# Mutating an antibody Fv against a T9SS type A sorting domain

The target is a T9SS type A sorting domain-containing protein from a Bacteroidota bacterium, possibly just one domain of it: MVKIYPNPTHQNLTIEGDNLKTIRITDLLGREVFRKELQPKMSRQQIELPVLHSGVYLYTIHTINDTKSGKLLIE

The starting Fv pairs heavy (HC) and light (LC) variable domains: VH: EVQLVESGGGLVQPGRSLTLSCGASGFTFGRNAMHWVRQAPGKGLEWVSGIEIGDSGTGYADSVKGRFIISRDNAKNSLYLHMRSLTAEDTALYYCAKERYEDGDYRFALDYWGQGTLVTVSS VL: QSVLTQPPSVSAAPGQKVAISCSGSTSILGRNDVSWYQQFPGTAPKLLLYDDSERPSGIPDRFSGSKSGTSATLGITGLQTGDEAVYFCSTFDISALKYLFGGGTKLTVL

Backbone model:
């Protein structure tokens, strides 16, 4: 239901899904590196991430009904 | 085709060490997190350890932390599990497993597994 | 005790349907996606479902999944004797960075 791309990415990220509320991205130590309120009426949203060190990050996307998590690779 | 082949299992005495290997082919090994999962005879699955893409991190189950070390050699497409201070509770079939990645889609699931290598810890 | 709780066994007749539950806390199942694995005797587990309900290529659509709050469910319709296996639920605890497995459910088709 929820998709993010491209993955890997440098800074540009598209989020697709219904009723999107927030995205949170952490490093592998649990430190938050990004958070954004999304627009629930937009099923496809583009965001620009801060400049991040290359590596594996974890994202959490909250919708009205659900929470989806995954890995984001920065290159 | 994805293939994972474990080796290095055997019969060892308690307190001894053993190193397991997993040879991988059919996918870009360095682009995938890799994991060890074990299954004691007649029992369920227990995640043992995982290693992230590149050098970005390792994780361990509480039952093996401090005794086991996971490592990888991306040039040789190989995953390792270095086991120290083995006890009878470590007796199990040890599986090598690949975390799912297809076309930029990283998901928390183990989509390919090897056949396992048996470790028996007995005096 | 397993963080993810499954019934030890379920059974149903060929052609019928069955549901296998996987229970966990809100902090585990409310935050993390569920995967399911099928294991025949003497073989490695096989990924059956991921991301709560997604089927890998080659898994027929009579296998389905859902998740709600503290519970995930594997549904199997049109049961065949070849579906007799042990089924494990699993999740990756994103806060602890660990995979967790349920205790497994043995499906008998009789």
């Amino acid at each position: 239901m929820v998709k993010i791309y491209p993955n890997p990415t440098h800074q540009n990220l598209t989020i697709e899904g219904d009723n999107l509320k927030t995205i949170r991205i952490t490093d592998l130590l649990g430190r938050e590196v990004f958070r954004k309120e999304l627009q629930p009426k937009m099923s496809r949203q583009q965001i620009e991430l801060p400049v991040l060190h290359s590596g594996v990050y974890l994202y959490t996307i909250h919708t009205i009904n659900d929470t989806k998590s995954g890995k984001l690779l920065i290159e | 085709e994805v293939q994972l082949v474990e080796s290095g299992g055997g019969l060892v005495q308690p307190g001894r060490s053993l190193t397991l290997s997993c040879g991988a082919s059919g996918f870009t090994f360095g682009r995938n997190a890799m994991h060890w999962v074990r299954q004691a005879p007649g029992k369920g699955l227990e995640w043992v350890s995982g290693i992230e893409i590149g050098d970005s991190g390792t994780g361990y189950a509480d039952s093996v932390k401090g005794r086991f070390i996971i490592s990888r050699d991306n040039a040789k497409n190989s995953l390792y599990l270095h086991m120290r201070s083995l006890t009878a509770e470590d007796t199990a079939l040890y599986y090598c497993a690949k975390e799912r990645y297809e076309d930029g889609d990283y998901r928390f699931a183990l989509d390919y597994w090897g056949q396992g290598t048996l470790v028996t810890v007995s005096s | 005790q397993s963080v993810l709780t499954q019934p030890p066994s379920v059974s149903a007749a060929p052609g019928q349907k069955v549901a296998i539950s996987c229970s966990g806390s809100t902090s585990i199942l409310g935050r993390n996606d569920v995967s399911w694995y099928q294991q025949f005797p003497g073989t490695a587990p096989k990924l059956l479902l991921y991301d709560d309900s997604e089927r890998p290529s080659g898994i027929p659509d009579r296998f389905s999944g859902s998740k709600s709050g503290t519970s995930a469910t594997l549904g199997i319709t049109g049961l065949q004797t070849g579906d007799e296996a042990v089924y494990f639920c699993s999740t990756f605890d994103i806060s602890a960075l660990k995979y967790l497995f349920g205790g497994g459910t043995k499906l008998t088709v009789l």

Numbering is sequential along each chain, and residues without an HC or LC prefix belong to the target. All structures and outcomes here are computed predictions, with no affinity ever measured.

The site spans strand residues V56, L58, T67 to K71 and L73, along with nearby loops. Initially, K71 forms salt bridges with HC E52 and HC E99, K68 with LC D33, LC D51 and LC D52, and E75 with HC R31. HC I53 rests on V56 and LC I94 on L58, while CDR-H3 reaches N7. Each step is compared with the baseline, the best design so far.

## Step 1: HC G104D + LC G30R

HC G104, in CDR-H3, makes a backbone hydrogen bond to N7, while LC G30, in CDR-L1, grazes T67. Replacing both is predicted to be neutral, and the baseline stands. The hydrogen bond disappears, and both new side chains only skim the target, probably too lightly for their charges to matter.

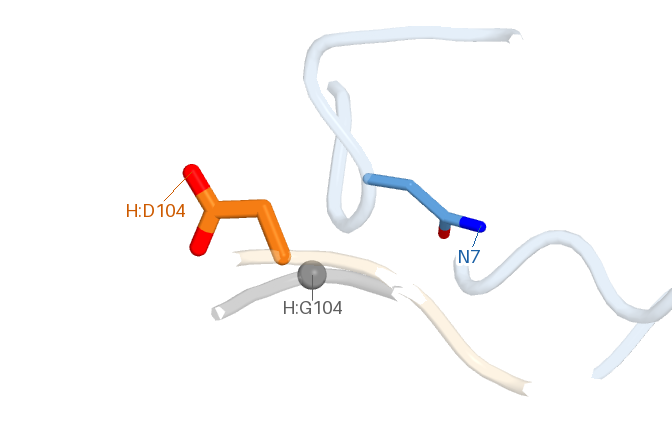
HC G104D beside N7, with the old side chain gray, the new one orange and target residues blue. Each close-up shows one of several predicted models, with close polar atoms joined by dashes; the discussion ignores those that don't recur across predictions.

## Step 2: HC E99W

HC E99, in CDR-H3, pairs with K71. With tryptophan here, predicted binding is essentially unchanged, so the mutation is dropped. The ring finds no steady partner, but HC I53 gains L73, and HC Y106 and HC R107 hydrogen-bond to K71 and Y59, respectively. These gains may offset the lost salt bridge.

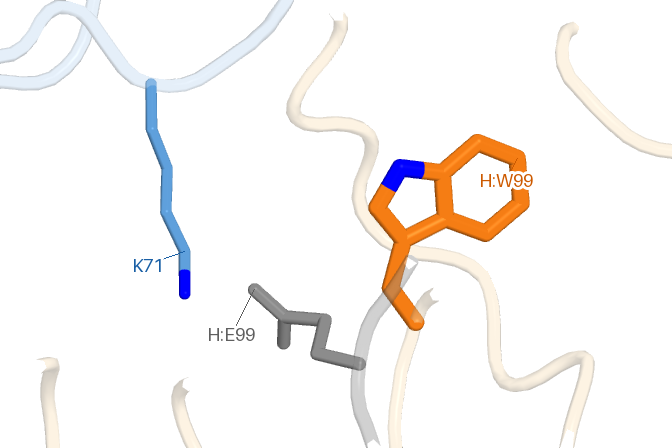
HC E99W near K71.

## Step 3: HC G104D + LC D33Q

HC G104 bonds to N7 through its backbone, and LC D33, in CDR-L1, is one of three acids around K68. The variant is predicted to bind more tightly and becomes the baseline.

HC D104 only brushes N7. LC Q33 lies against K68 and hydrogen-bonds to the S69 backbone, while LC I94 gains S69 and LC D51 loses its salt bridge. A neutral amide may suit this crowded acidic patch, although neither mutation is tested alone.

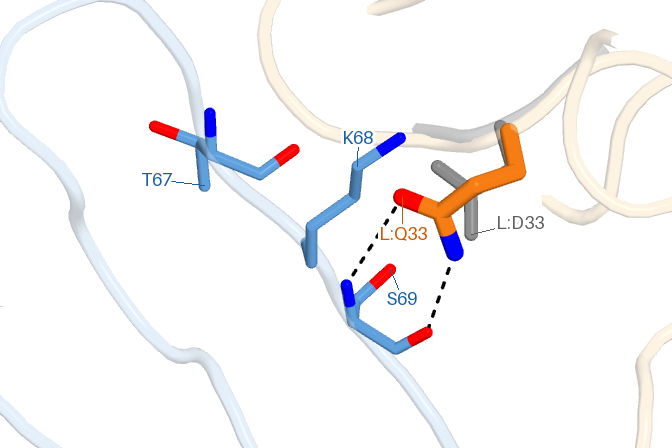
LC D33Q with T67, K68 and S69.

## Step 4: LC S95I

LC S95, in CDR-L3, has no lasting contact with the target. Isoleucine is predicted to be neutral and is not kept. It makes no steady contact either, so its added hydrophobic surface apparently has nothing to bury against.

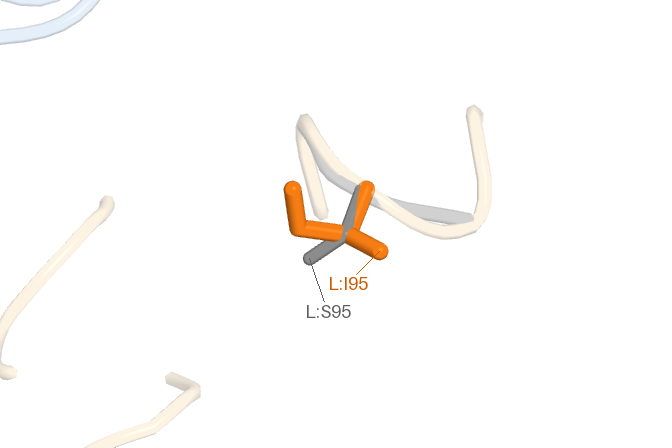
LC S95I, with no target residue close enough to draw.

## Step 5: HC E52Y + HC Y101R + HC F108G + LC D51N

HC E52, in CDR-H2, touches V56 and pairs with K71, while HC F108, in CDR-H3, covers G70 and K71. HC Y101 grazes N7 and P8, and LC D51 grazes M1. By the model, this variant is far less likely to bind, and it is discarded. No reliable pose emerges. Removing both an acid and a packing partner from K71 is a plausible cause, but the four effects cannot be separated.

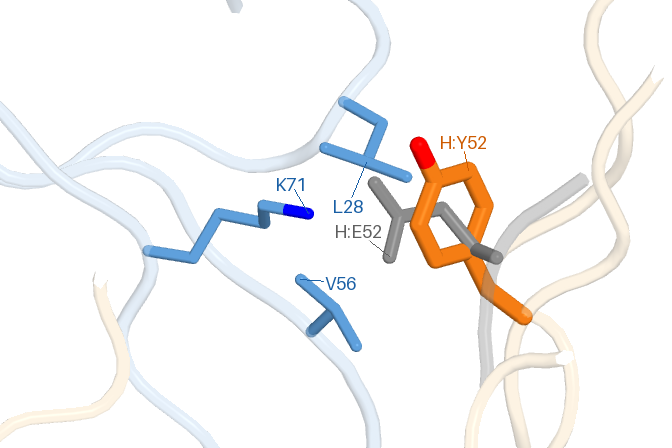
HC E52Y with L28, V56 and K71.

## Step 6: HC Y106E

The CDR-H3 ring of HC Y106 lies across N7, K71 and L73. Predicted affinity falls with glutamate, so tyrosine stays. HC E106 touches only K71 and forms no salt bridge with it. The position seems to need broad packing more than another negative charge.

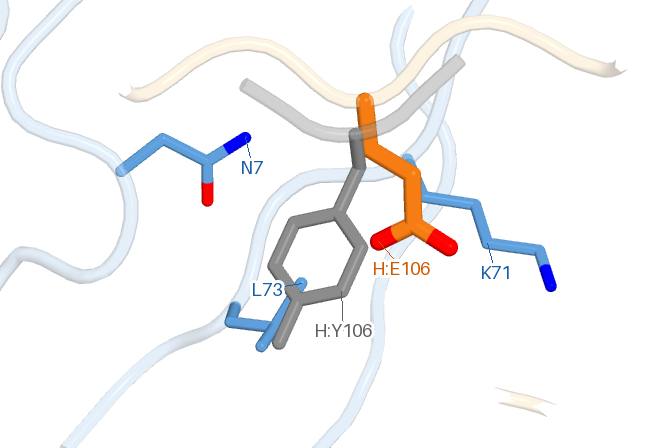
HC Y106E with N7, K71 and L73.

## Step 7: HC E52D + HC Y101R

HC E52 contacts V56 and K71, while HC Y101 sits at the edge of N7 and P8. The pair is predicted to be deleterious and is set aside. The shorter acid keeps both contacts, but the arginine finds no stable partner. LC R31 and LC I94 also lose their hold on S69, which may outweigh the contacts gained elsewhere.

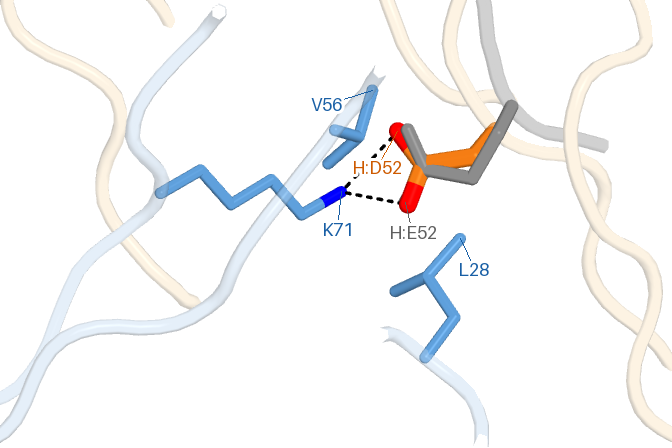
HC E52D with L28, V56 and K71.

## Step 8: HC F108R

HC F108 presses against G70 and K71. With arginine in its place, predicted binding is much weaker, and the baseline holds. HC R108 still touches K71, but brings a positive charge next to the lysine's own. Repulsion is the likely cost, and a restored salt bridge between LC D51 and K68 does not make up for it.

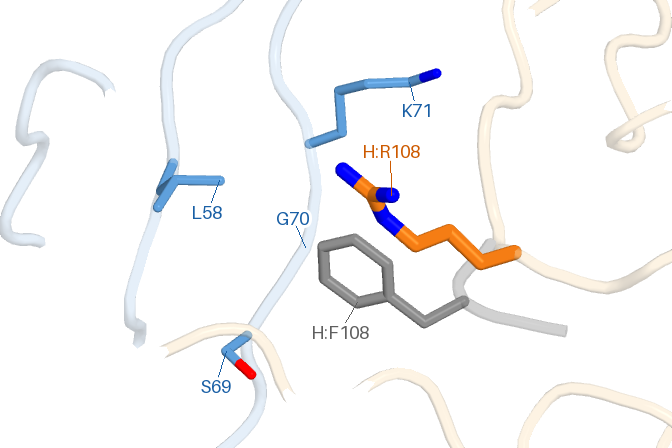
HC F108R with L58, S69, G70 and K71.

## Step 9: HC E52D + HC Y101R + HC F108V + LC R31I

HC E52 contacts V56 and K71, HC Y101 skims N7 and P8, and HC F108 covers G70 and K71. LC R31, in CDR-L1, makes a backbone hydrogen bond to S69. Predicted affinity rises, and all four mutations are carried forward.

HC R101 now lies on L73 and forms a salt bridge with E75. HC D52 and HC V108 stay with K71, and LC I31 keeps the S69 bond. HC D105 gains a backbone bond with N7, LC N32 bonds to S69, and LC D51 replaces LC D52 as the partner of K68.

Only HC F108V + LC R31I separates this variant from step 7. Together, these smaller side chains may let the loops settle so that the arginine reaches E75.

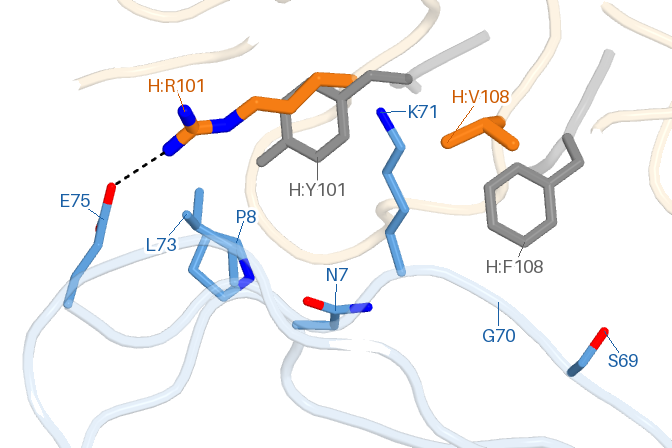
HC F108V + HC Y101R with N7, P8, S69 to K71, L73 and E75.

## Step 10: HC D52W + HC E99D + LC I31Q + LC I94L

HC D52 and HC E99 both pair with K71. LC I31 hydrogen-bonds to S69, and LC I94 touches L58 and S69. The combination is predicted to be strongly deleterious and is rejected. The model cannot place it with confidence. Removing one acid at K71 while shortening the other may contribute, though the LC changes could matter too.

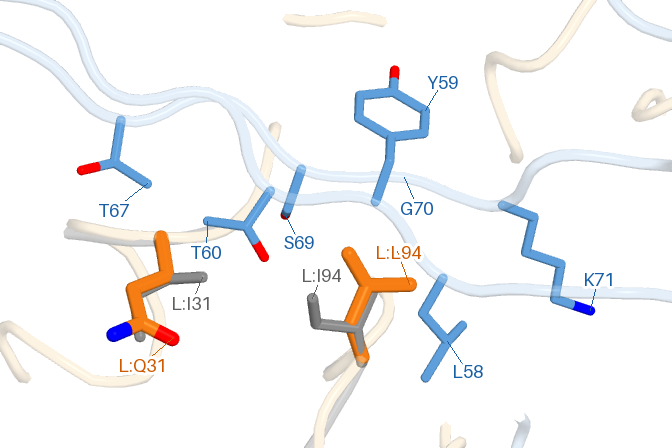
LC I94L + LC I31Q, overlaid on the baseline pose, near L58, T67 and S69.

## Step 11: LC Q33N

LC Q33 rests on K68 and hydrogen-bonds to the S69 backbone. The asparagine variant is predicted to bind more weakly, so glutamine remains. Both interactions survive, leaving the contacts unable to explain the result. An amide one methylene shorter may simply fit less well.

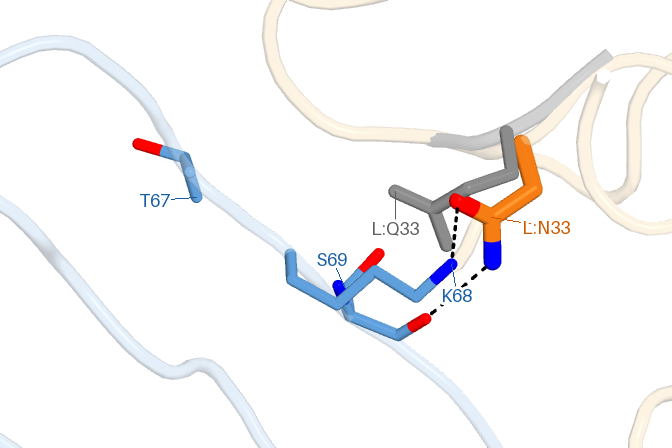
LC Q33N with T67, K68 and S69.

## Step 12: HC S56R + LC D51A + LC E54D + LC L97F

HC S56, in CDR-H2, brushes L28 and V56. In CDR-L2, LC D51 pairs with K68 and LC E54 has no steady partner. LC L97, in CDR-L3, sits on L28 and L58. Predicted affinity falls sharply, and none of the four is kept. With no dependable pose to inspect, the missing acid at K68 and crowding near L28 are only possible causes.

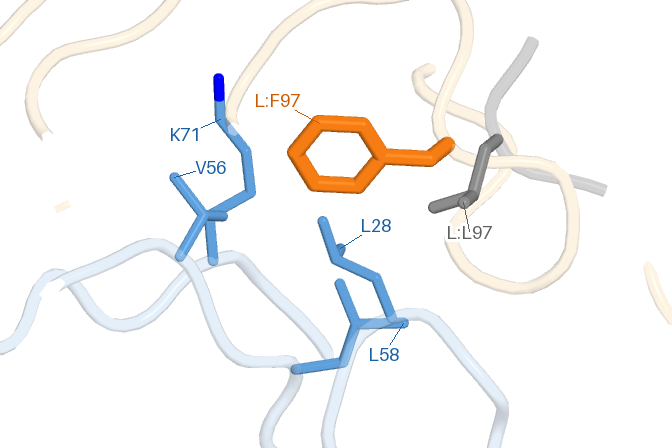
LC L97F with L28, V56, L58 and K71.

## Step 13: LC I94T

LC I94, in CDR-L3, lies against L58 and S69. Threonine is predicted to be beneficial, giving a new baseline. It keeps both contacts, adds G70 and hydrogen-bonds to S69. Nearby, LC N32 and LC Q33 give up their bonds to S69, while LC I31 now pairs with it backbone to backbone.

Threonine is β-branched like isoleucine but carries a hydroxyl, which probably suits a spot bordered by both a leucine and a serine.

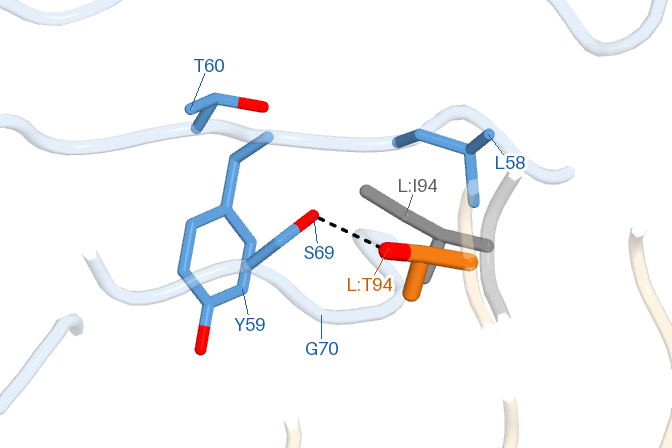
LC I94T with L58, S69 and G70.

## Step 14: HC D103P

HC D103, in CDR-H3, makes only glancing contact with P8. Proline leaves predicted affinity about the same and is not adopted. Its contact is equally faint, suggesting that this peripheral position needs no charge and tolerates a more constrained backbone.

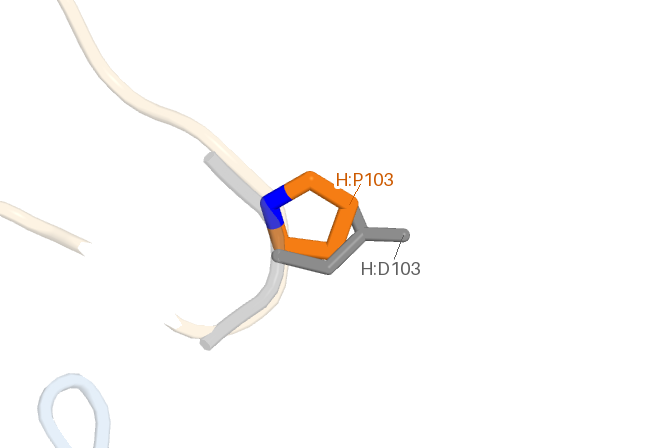
HC D103P, with no target residue near enough to show.

## Step 15: LC D51E + LC L97E

LC D51 forms a salt bridge with K68, and LC L97 nestles against L28 and L58. Predicted binding is weaker, so both are left as they were. The glutamates keep these contacts, but LC T94 loses L58 and its S69 hydrogen bond. A carboxylate against two leucines is probably unfavorable, although the longer acid at K68 may share the cost.

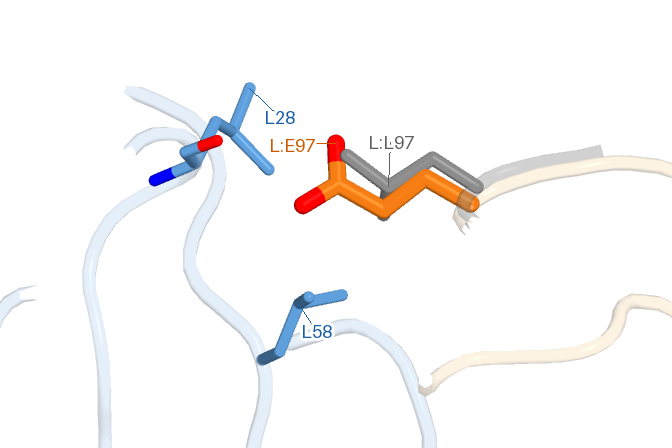
LC L97E with L28 and L58.

## Step 16: HC D105V + LC Q33D

HC D105, in CDR-H3, shares a backbone hydrogen bond with N7, and LC Q33 leans on K68. The model makes this variant much less likely to bind, and it is dropped.

HC V105 only skims Y5 and N7, and HC D104 takes over the backbone bond. LC D33 regains its salt bridge with K68, but HC I53 leaves V56, HC R101 leaves L73, and LC T94 loses its S69 bond. These scattered losses suggest a shifted interface that an extra ion pair cannot rescue.

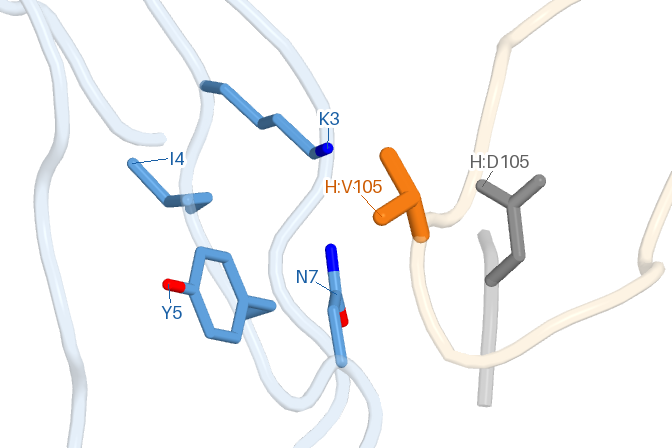
HC D105V with K3, I4, Y5 and N7.

## Step 17: HC D52G + LC L97Y

HC D52 pairs with K71, while LC L97 contacts L28 and L58. The variant is predicted to bind far more weakly and is not retained. Glycine makes no steady contact, while tyrosine keeps both leucines and extends to K71. The salt bridge from HC R31 to E75 and the bond from LC T94 to S69 also vanish. The missing acid, the larger ring or both may be responsible.

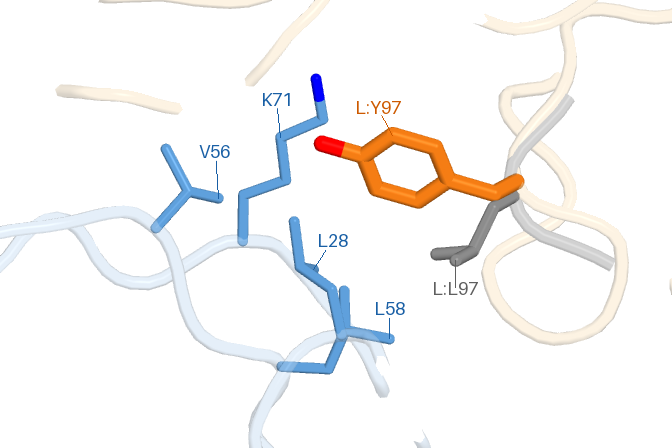
LC L97Y with L28, V56, L58 and K71.

## Step 18: HC E99V + HC D103M + HC D105H + HC Y106Q

In CDR-H3, HC E99 pairs with K71 and HC D103 grazes P8. HC D105 and HC Y106 make backbone bonds with N7, and the tyrosine also covers N7, K71 and L73. Predicted binding is far weaker, so the baseline stands. The variant has no credible pose. Losing the ring would fit step 6, but four changes to one loop prevent a firm assignment.

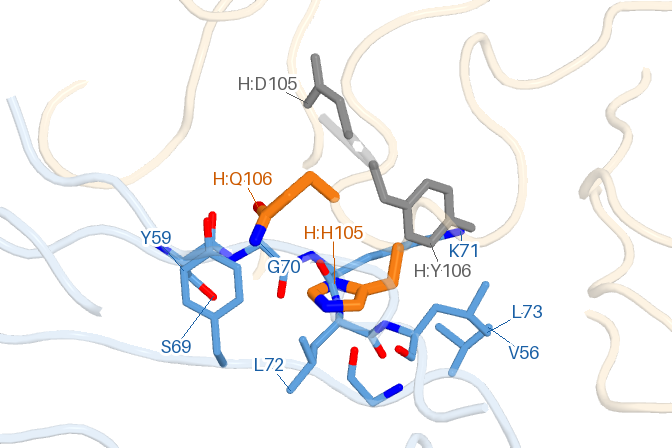
HC D105H + HC Y106Q, overlaid on the baseline pose, near S69 to L73.

## The resulting design

The best design, from step 13, carries HC E52D + HC Y101R + HC G104D + HC F108V + LC R31I + LC D33Q + LC I94T: VH: EVQLVESGGGLVQPGRSLTLSCGASGFTFGRNAMHWVRQAPGKGLEWVSGIDIGDSGTGYADSVKGRFIISRDNAKNSLYLHMRSLTAEDTALYYCAKERREDDDYRVALDYWGQGTLVTVSS VL: QSVLTQPPSVSAAPGQKVAISCSGSTSILGINQVSWYQQFPGTAPKLLLYDDSERPSGIPDRFSGSKSGTSATLGITGLQTGDEAVYFCSTFDTSALKYLFGGGTKLTVL

It is predicted to bind far more tightly than the starting Fv, and its interface is modelled with confidence.

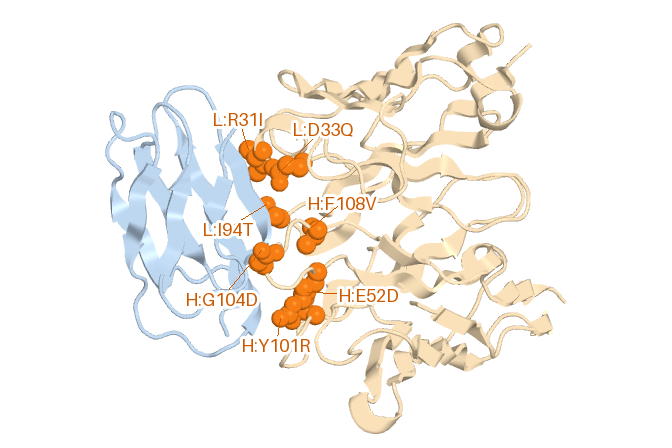
The final complex, with the target pale blue, the binder pale orange and the mutated side chains as orange spheres.

## What the predictions favor

Around K71, the predictions favor acids and uncharged packing. HC D52 and HC E99 supply the charge, although the latter can be replaced without predicted loss in the starting design. HC V108 and LC F92 lie against the lysine, and the ring of HC Y106 spans N7, K71 and L73. Backbone bonds from HC D105 and HC Y106 hold N7.

Along the strand, they favor a small hydroxyl-bearing side chain at LC 94 for S69, and glutamine over asparagine at LC 33, with LC D51 pairing with K68. The hydrophobic surface is met by aliphatic residues: HC I53 on V56 and L73, and LC L97 on L28 and L58. E75 takes arginines at HC 31 and HC 101, though the second reaches it only alongside other mutations.

The clearest things to avoid are a positive charge at HC 108 and an acid replacing the ring at HC 106. Removing the acid at HC 52, or putting charge or bulk at LC 97, also looks unfavorable, but that evidence comes only from combined mutations. The substitutions tried at the peripheral LC 95 and HC 103 offer no predicted gain.